Nanobody variants against a bacterial polymerase beta nucleotidyltransferase domain-containing protein

The target was a bacterial polymerase beta nucleotidyltransferase domain-containing protein: MVYTIDELREFIEPIARKYRLRAVYLFGSYARNNATDSSDVDILVDREGSVIRSMFDMGGLYADLCDNIGREVDLVTTQTLEQKSTQERMPWFVDNLQKEKVKIYEQR

The starting nanobody, numbered sequentially rather than by an antibody scheme, was: QLQLVESGGGLVQAGGSMRLSCAASGSLSGYFVGWHRQAPGKQRELVAAIYGENLSYDDSVKGRFTISRDNTKNTVYLQMNSLKVEDTAVYYCARYVNGVAMKAYWGQGTQVTVSS

Here is the predicted structure of the unmutated complex.
């Protein structure tokens, strides 16, 4: 079963509101529209101004996403993506993610 | 791939104690490891976590639950004291990947049932 982006938005939006995330994006196979039944859901979150203060809060967010989506999740933050070490070690990952990401939630 | 196996669950009377174990096929040292629980009809919630020397707890279990780690056995424990009916759930162990993307390896869970 391959989710649509609208279905993923429905699963993710209440969680994004719970944690007061500023924005949420898809990347990877779902963003490229080539996901399969075995694809992870690759999610980028912008937690600026959110209730997330610690790895404990990130664990809660991760578990909520896994439960609502019912599939394995790869969770990346914009903060981690912007770190110099990440950009130096994995430049193609950072570049590809930025080019392919699809915004599915934005706080207003 | 990393395997996580929870054990130690069962039936216990309210006010009682129980210790859960999470045995891993690989190292847990240096990783964020959490105990999550899921009660029927509820979302899975993180209740305790260990990362290096840092221990964290959800307010609902603080003072009653204690997380600990034995690195020589690749095992993380959850000591649960003063159990309440509200603690009834399937308890899951998760080890999180250190890296750019956060991802967890999950165990299959162990049932804890607290009877009044």
């Amino acid at each position: 079963m391959v989710y649509t982006i609208d279905e993923l938005r429905e699963f993710i939006e209440p969680i994004a509101r719970k944690y007061r995330l500023r924005a949420v994006y898809l990347f990877g196979s779902y963003a490229r529209n080539n996901a399969t039944d075995s694809s992870d859901v690759d999610i980028l979150v912008d937690r600026e101004g959110s209730v997330i203060r610690s790895m404990f809060d990130m664990g809660g967010l991760y578990a909520d996403l896994c439960d609502n989506i019912g599939r394995e999740v790869d969770l990346v933050t914009t903060q981690t993506l912007e770190q110099k070490s990440t950009q130096e070690r994995m430049p193609w990952f950072v570049d590809n993610l930025q080019k392919e990401k699809v915004k599915i939630y934005e706080q207003r | 791939q990393l395997q996580l196996v929870e054990s130690g669950g069962g039936l216990v009377q309210a006010g009682g104690s129980m210790r859960l174990s999470c045995a891993a096929s690989g190292s847990l040292s240096g990783y964020f490891v959490g105990w999550h629980r899921q009660a029927p009809g509820k979302q899975r919630e993180l209740v305790a976590a260990i990362y290096g020397e840092n221990l964290s707890y959800d307010d609902s279990v603080k003072g009653r639950f204690t997380i600990s780690r034995d690195n020589t056995k690749n095992t993380v424990y959850l000591q649960m004291n003063s159990l309440k009916v509200e603690d009834t759930a399937v308890y899951y162990c998760a080890r999180y990947v250190n890296g750019v993307a956060m991802k967890a390896y999950w165990g299959q869970g162990t049932q804890v049932t607290v009877s009044s």

All structures and outcomes were computed rather than measured, so every statement about binding is a prediction drawn from a modeled interface.

The first trial changed Y to W at position 96 in the binder's CDR3, where tyrosine lay against G59 and Y62 on a target helix. The variant ranked far lower, and the start remained the working design. No reliable bound arrangement emerged, possibly because the larger indole could not fit so close to the helix.

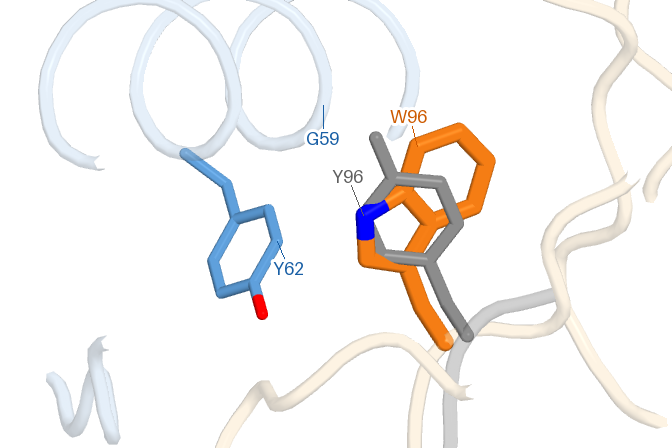
Y to W at position 96 beside target G59 and Y62, with the old side chain gray, the new one orange and target residues blue. In every panel, a dashed line is a polar contact in that particular model; only those that persist from model to model count as bonds in the text.

Trial 2 changed Y to F at position 57, a CDR2 residue that only grazed target F56. Predicted binding was about the same, and the mutation was not kept. Phenylalanine made the same marginal contact, suggesting that the hydroxyl contributed little.

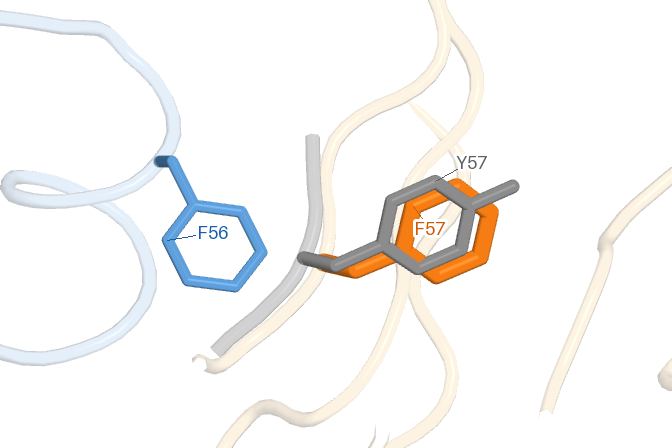
Y to F at position 57, with target F56.

Trial 3 changed K to R at position 103 in CDR3, where lysine formed salt bridges with target D40, E72 and D74. This gave a better predicted binder, which became the working design. Arginine kept those bridges and also rested against E72, while binder D58 gained contact with target F56. The broad guanidinium group probably suited the acidic cluster better than lysine's compact amine.

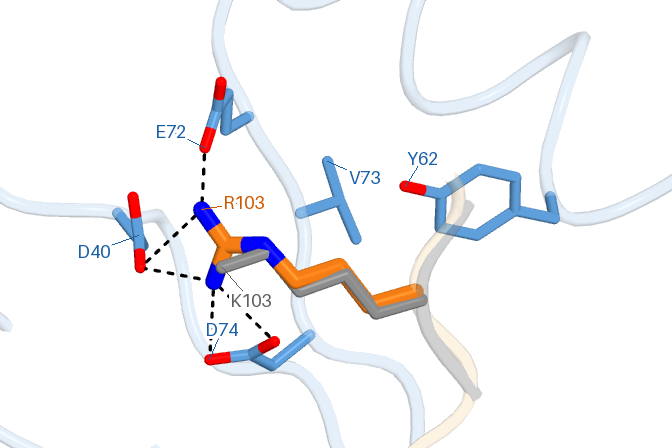
K to R at position 103, with target D40, Y62, E72, V73 and D74.

Trial 4 combined F to L at position 32 in CDR1 with N to D at position 54 in CDR2. F32 touched target M55, whereas N54 had no consistent partner. The pair ranked lower than the working design and was dropped. L32 still reached M55, now joined by binder Y51, but binder R44 lost its salt bridge to target D67 and binder D58 left target F56. Either mutation could have shifted the fit.

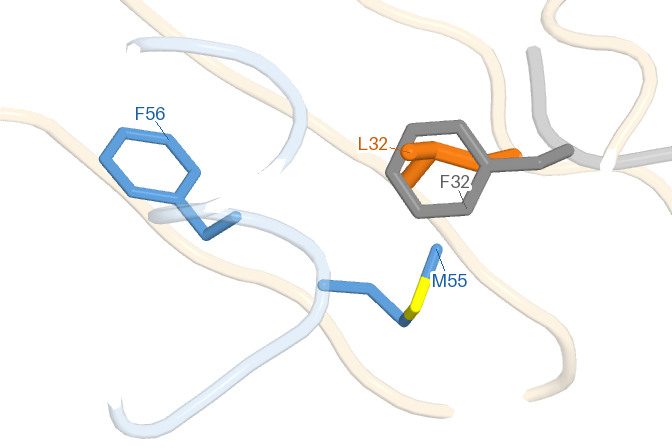
F to L at position 32, near target M55 and F56.

Trial 5 paired Y to F at position 57, at the edge of target F56, with R to L at position 103, which faced the acidic cluster. Together they were predicted to diminish binding greatly, and neither was kept. The binder could not be placed with confidence. Since the mutation at 57 had been neutral earlier, losing the positive charge at 103 was the likelier cause.

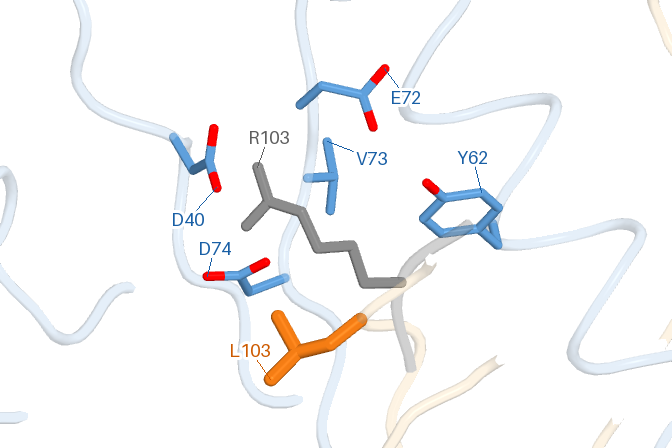
R to L at position 103, with target D40, E72 and D74 among the residues shown.

Trial 6 changed Y to R at position 96, whose ring leaned on target Y62 in the working design. The result was a much poorer predicted binder and was set aside. Its bound position was uncertain, but a flexible, charged chain was plausibly a poor substitute for ring packing.

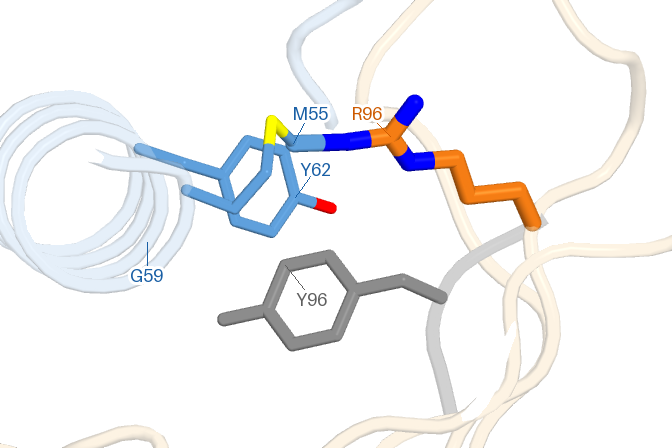
Y to R at position 96, near target M55, G59 and Y62.

Trial 7 changed V to Y at position 100 in CDR3, where valine nestled among target V76, T80, T86, M90 and F93. It ranked far lower, so valine stayed. Tyrosine retained only M90 and F93, suggesting that this largely nonpolar patch accommodated a short branched side chain better than a long aromatic one.

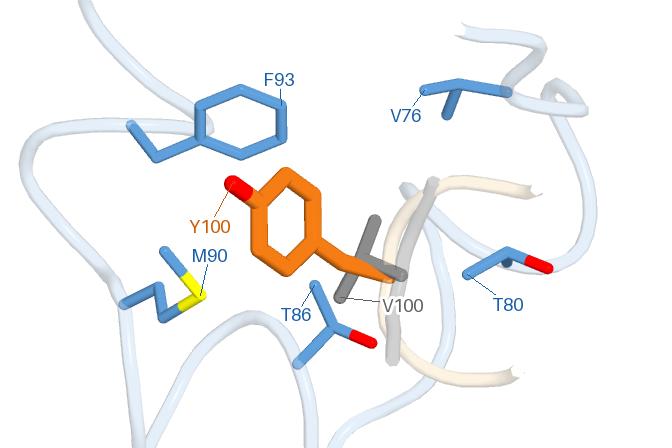
V to Y at position 100, with target V76, T80, T86, M90 and F93.

Trial 8 changed A to I at position 104 in CDR3, where alanine touched target Y62 and made a backbone hydrogen bond to it. Predicted binding diminished sharply, and the mutation was discarded. Isoleucine preserved both interactions, but binder L46, D58 and Y96 lost target G59, F56 and Y62, respectively. Binder Q43, R44 and Y96 picked up target K18, A63 and M55, as though the added bulk had displaced the nanobody.

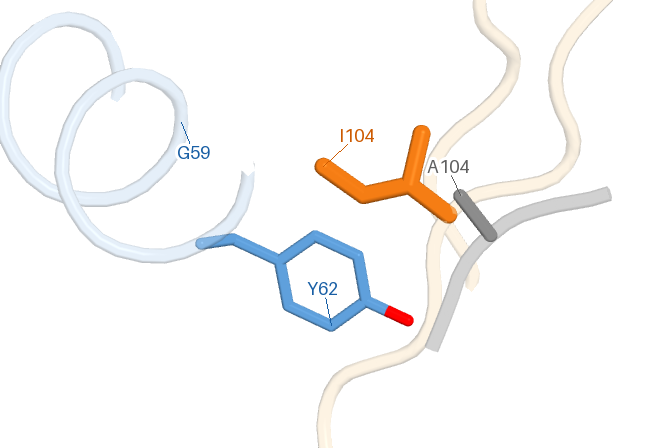
A to I at position 104, beside target G59 and Y62.

Trial 9 changed A to E at position 49 in CDR2, where the methyl group sat against target F56. This variant ranked far below the working design and was not retained. No dependable complex was obtained. Pressing a larger, charged group against a phenyl ring would likely cause crowding and strip water from the carboxylate without compensation.

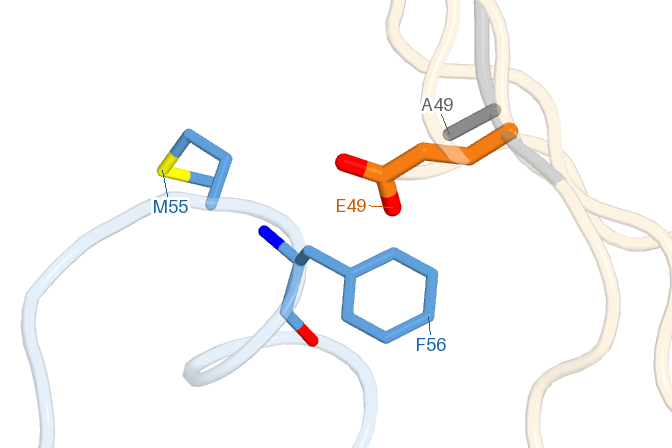
A to E at position 49, near target M55 and F56.

Trial 10 changed M to H at position 102 in CDR3. Methionine contacted target M58, Y62 and L75, and its backbone hydrogen-bonded to that of L75, a strand residue. Histidine made a far poorer predicted binder and was dropped. The model gave no trustworthy placement, perhaps because a shorter, polar ring could not fill the hydrophobic space between helix and strand.

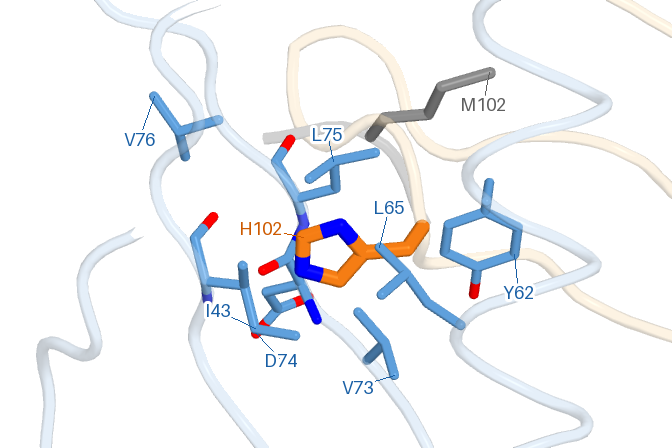
M to H at position 102, laid onto the earlier design's pose, with target residues including I43, Y62, L65 and L75.

Trial 11 combined Y to F at position 96, next to target Y62, with R to K at position 103, at the acidic cluster. The combination ranked much lower and was rejected. It had no well-defined binding mode. Restoring lysine left F96 as the only difference from the start, which did have a defined interface. That pointed to a role for the tyrosine hydroxyl, although the contacts did not reveal one.

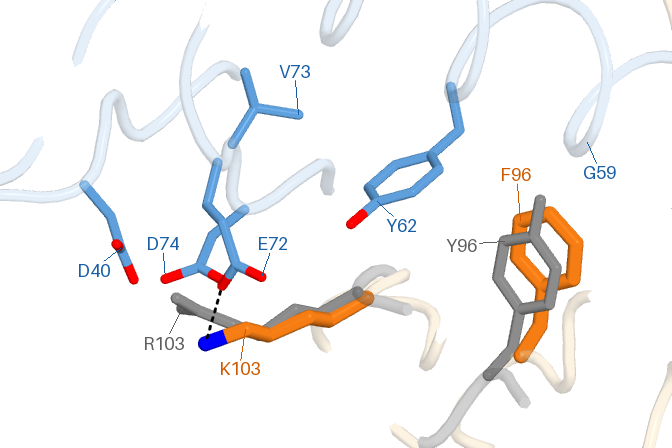
R to K at position 103 and Y to F at position 96, with target D40, G59, Y62, E72, V73 and D74.

Trial 12 changed D to F at position 58 in CDR2 and A to I at position 104, residues that touched target F56 and Y62, respectively. The pair was predicted to diminish binding severely and was not carried forward. The geometry of the complex was unresolved. I104 alone had already been very costly, so the effect of F58 remained unclear.

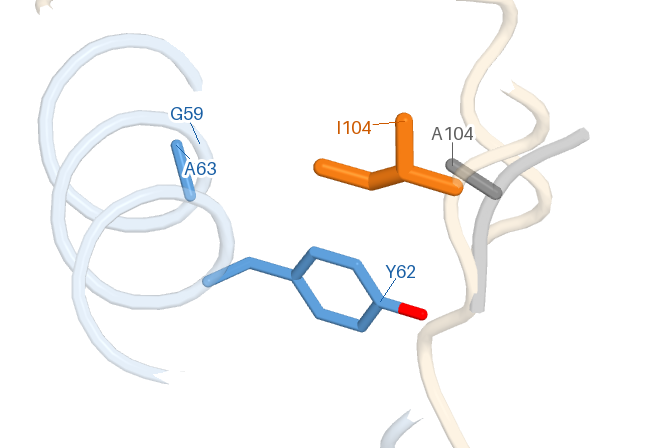
A to I at position 104, with target G59, Y62 and A63.

Trial 13 changed A to S at position 101 in CDR3, where alanine rested on target D74. The variant ranked lower, and alanine stayed. Serine replaced that packing with a hydrogen bond to D74, which may not have repaid the cost of separating both polar groups from water.

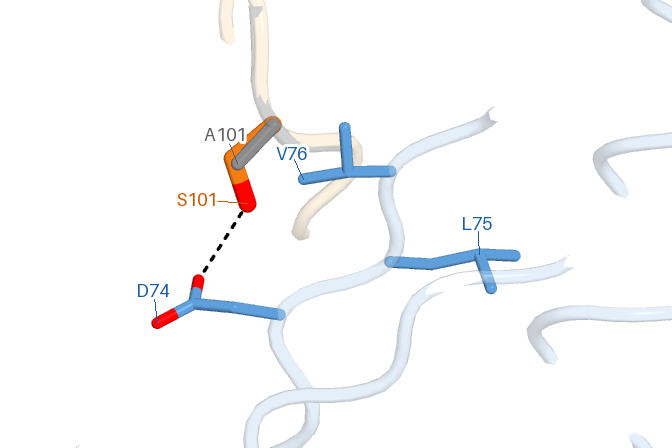
A to S at position 101, beside target D74, L75 and V76.

Trial 14 joined S to M at position 56 in CDR2, against target F56, with A to R at position 104, against target Y62. A much poorer predicted binder resulted, leaving the working design unchanged. Both positions kept their partners, and R104 added contact with target C66 and a salt bridge to target E72. However, binder framework residues Q43 and R44 lost their polar links to target N68 and D67. Bulk at 104 may again have moved the binder, though M56 could have contributed.

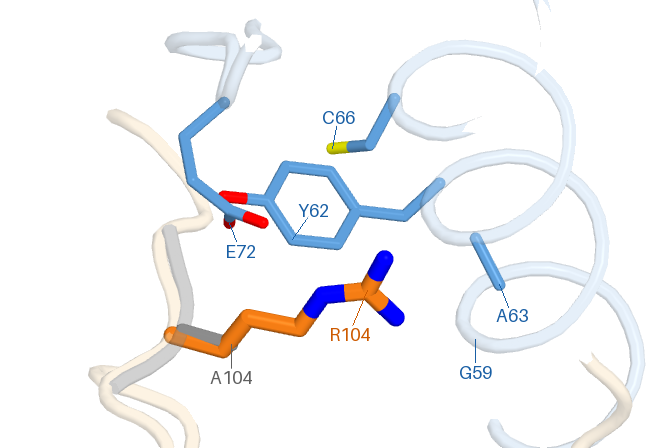
A to R at position 104, with target G59, Y62, A63, C66 and E72.

Trial 15 changed V to D at position 97 and G to D at position 99, CDR3 residues with no persistent target contact. The pair was predicted to boost binding, and both entered the working design. D99 formed a salt bridge with target R89, while D97 remained unengaged. Binder F32, Y51 and Y96 gained contact with target F56, M55 and G59, respectively, and binder D58 lost F56. The new charge pair offered a plausible explanation, but neither mutation was tested alone.

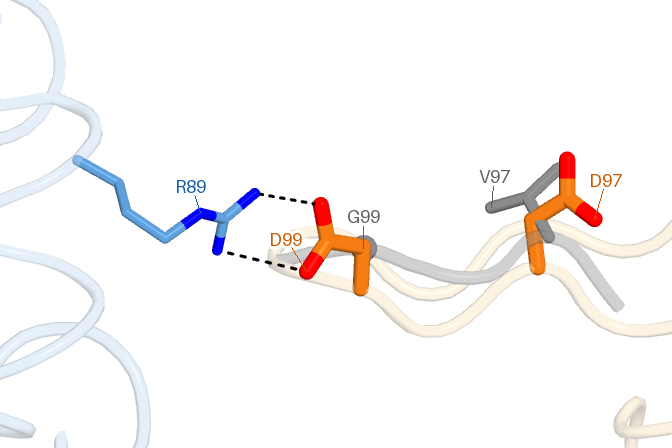
G to D at position 99 and V to D at position 97, with target R89.

Trial 16 changed Y to E at position 51 in CDR2, where tyrosine now lay against target M55. It ranked higher and was carried forward. Glutamate only brushed M55, while binder M102 gained contact with that residue. Removing the ring may have let M55 settle toward CDR3, since glutamate's own contacts did not explain the gain.

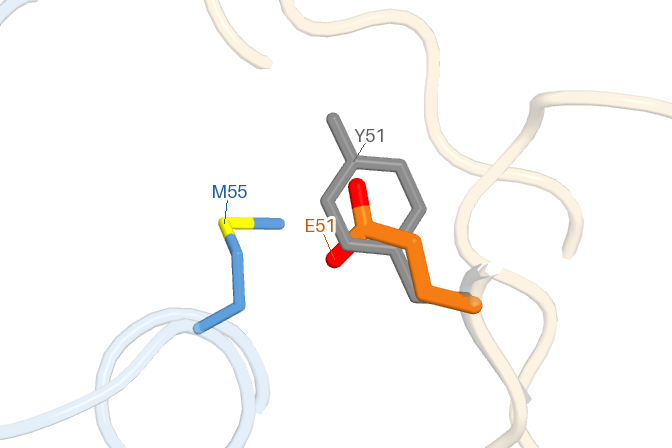
Y to E at position 51, near target M55.

Trial 17 combined F to M at position 32, which touched target M55 and F56, with Y to T at position 96, which touched target G59 and Y62. The variant ranked far lower and was dropped. M32 kept only M55, and T96 had no lasting contact. Binder R44 also lost its backbone hydrogen bond to target D67, and binder M102 lost M55. Removing both rings probably left the helix poorly covered, though their shares could not be separated.

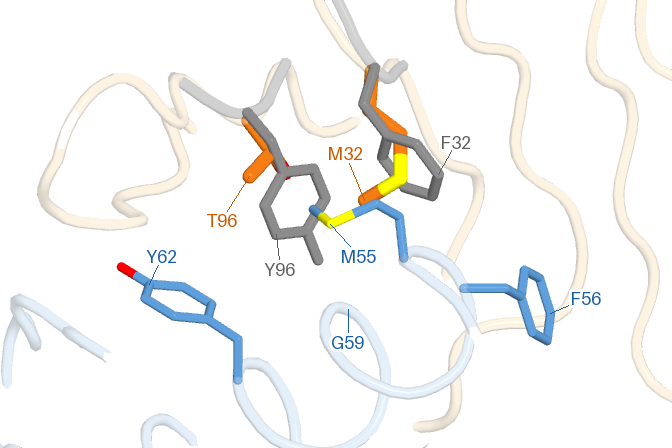
F to M at position 32 and Y to T at position 96, with target M55, F56, G59 and Y62.

The best design overall carried Y to E at position 51, V to D at position 97, G to D at position 99 and K to R at position 103. It was a far better predicted binder than the start, with a confidently modeled interface.

Its sequence was: QLQLVESGGGLVQAGGSMRLSCAASGSLSGYFVGWHRQAPGKQRELVAAIEGENLSYDDSVKGRFTISRDNTKNTVYLQMNSLKVEDTAVYYCARYDNDVAMRAYWGQGTQVTVSS

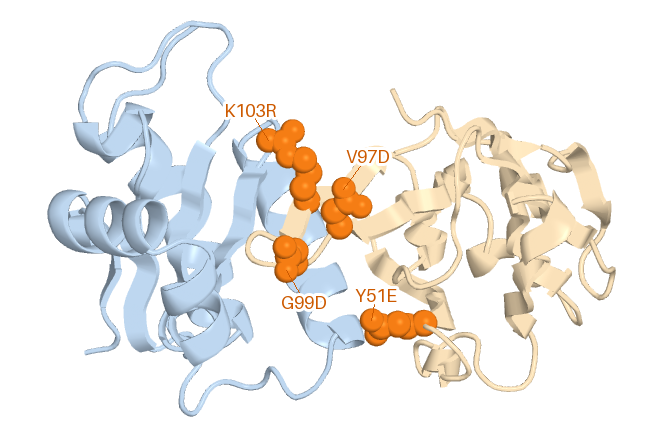
The final complex, with the target pale blue, the binder pale orange and side chains that differ from the start as orange spheres.

The predictions favored a binder whose CDR3 carried most of the interface. They preferred tyrosine at 96 against target G59 and Y62, compact valine at 100 against target T86, M90 and F93, and flexible, nonpolar methionine at 102 between the target's helix and strand. Complementary charges flanked these contacts, with arginine at 103 facing target D40, E72 and D74, and aspartate at 99, introduced alongside D97, facing target R89. Outside CDR3, binder F32, L46, A49 and S56 covered target F56, and glutamate outranked tyrosine at 51. Framework Q43, R44 and W106 met target N68, D67 and Y62, but were never varied.

The predictions argued against replacing binder Y96, enlarging V100 or A104, putting a charge at 49 or a polar side chain at 101 or 102, and removing the positive charge at 103. They favored preserving the fit of the whole interface, since variants that gained a local hydrogen bond or salt bridge while losing established contacts could still rank lower.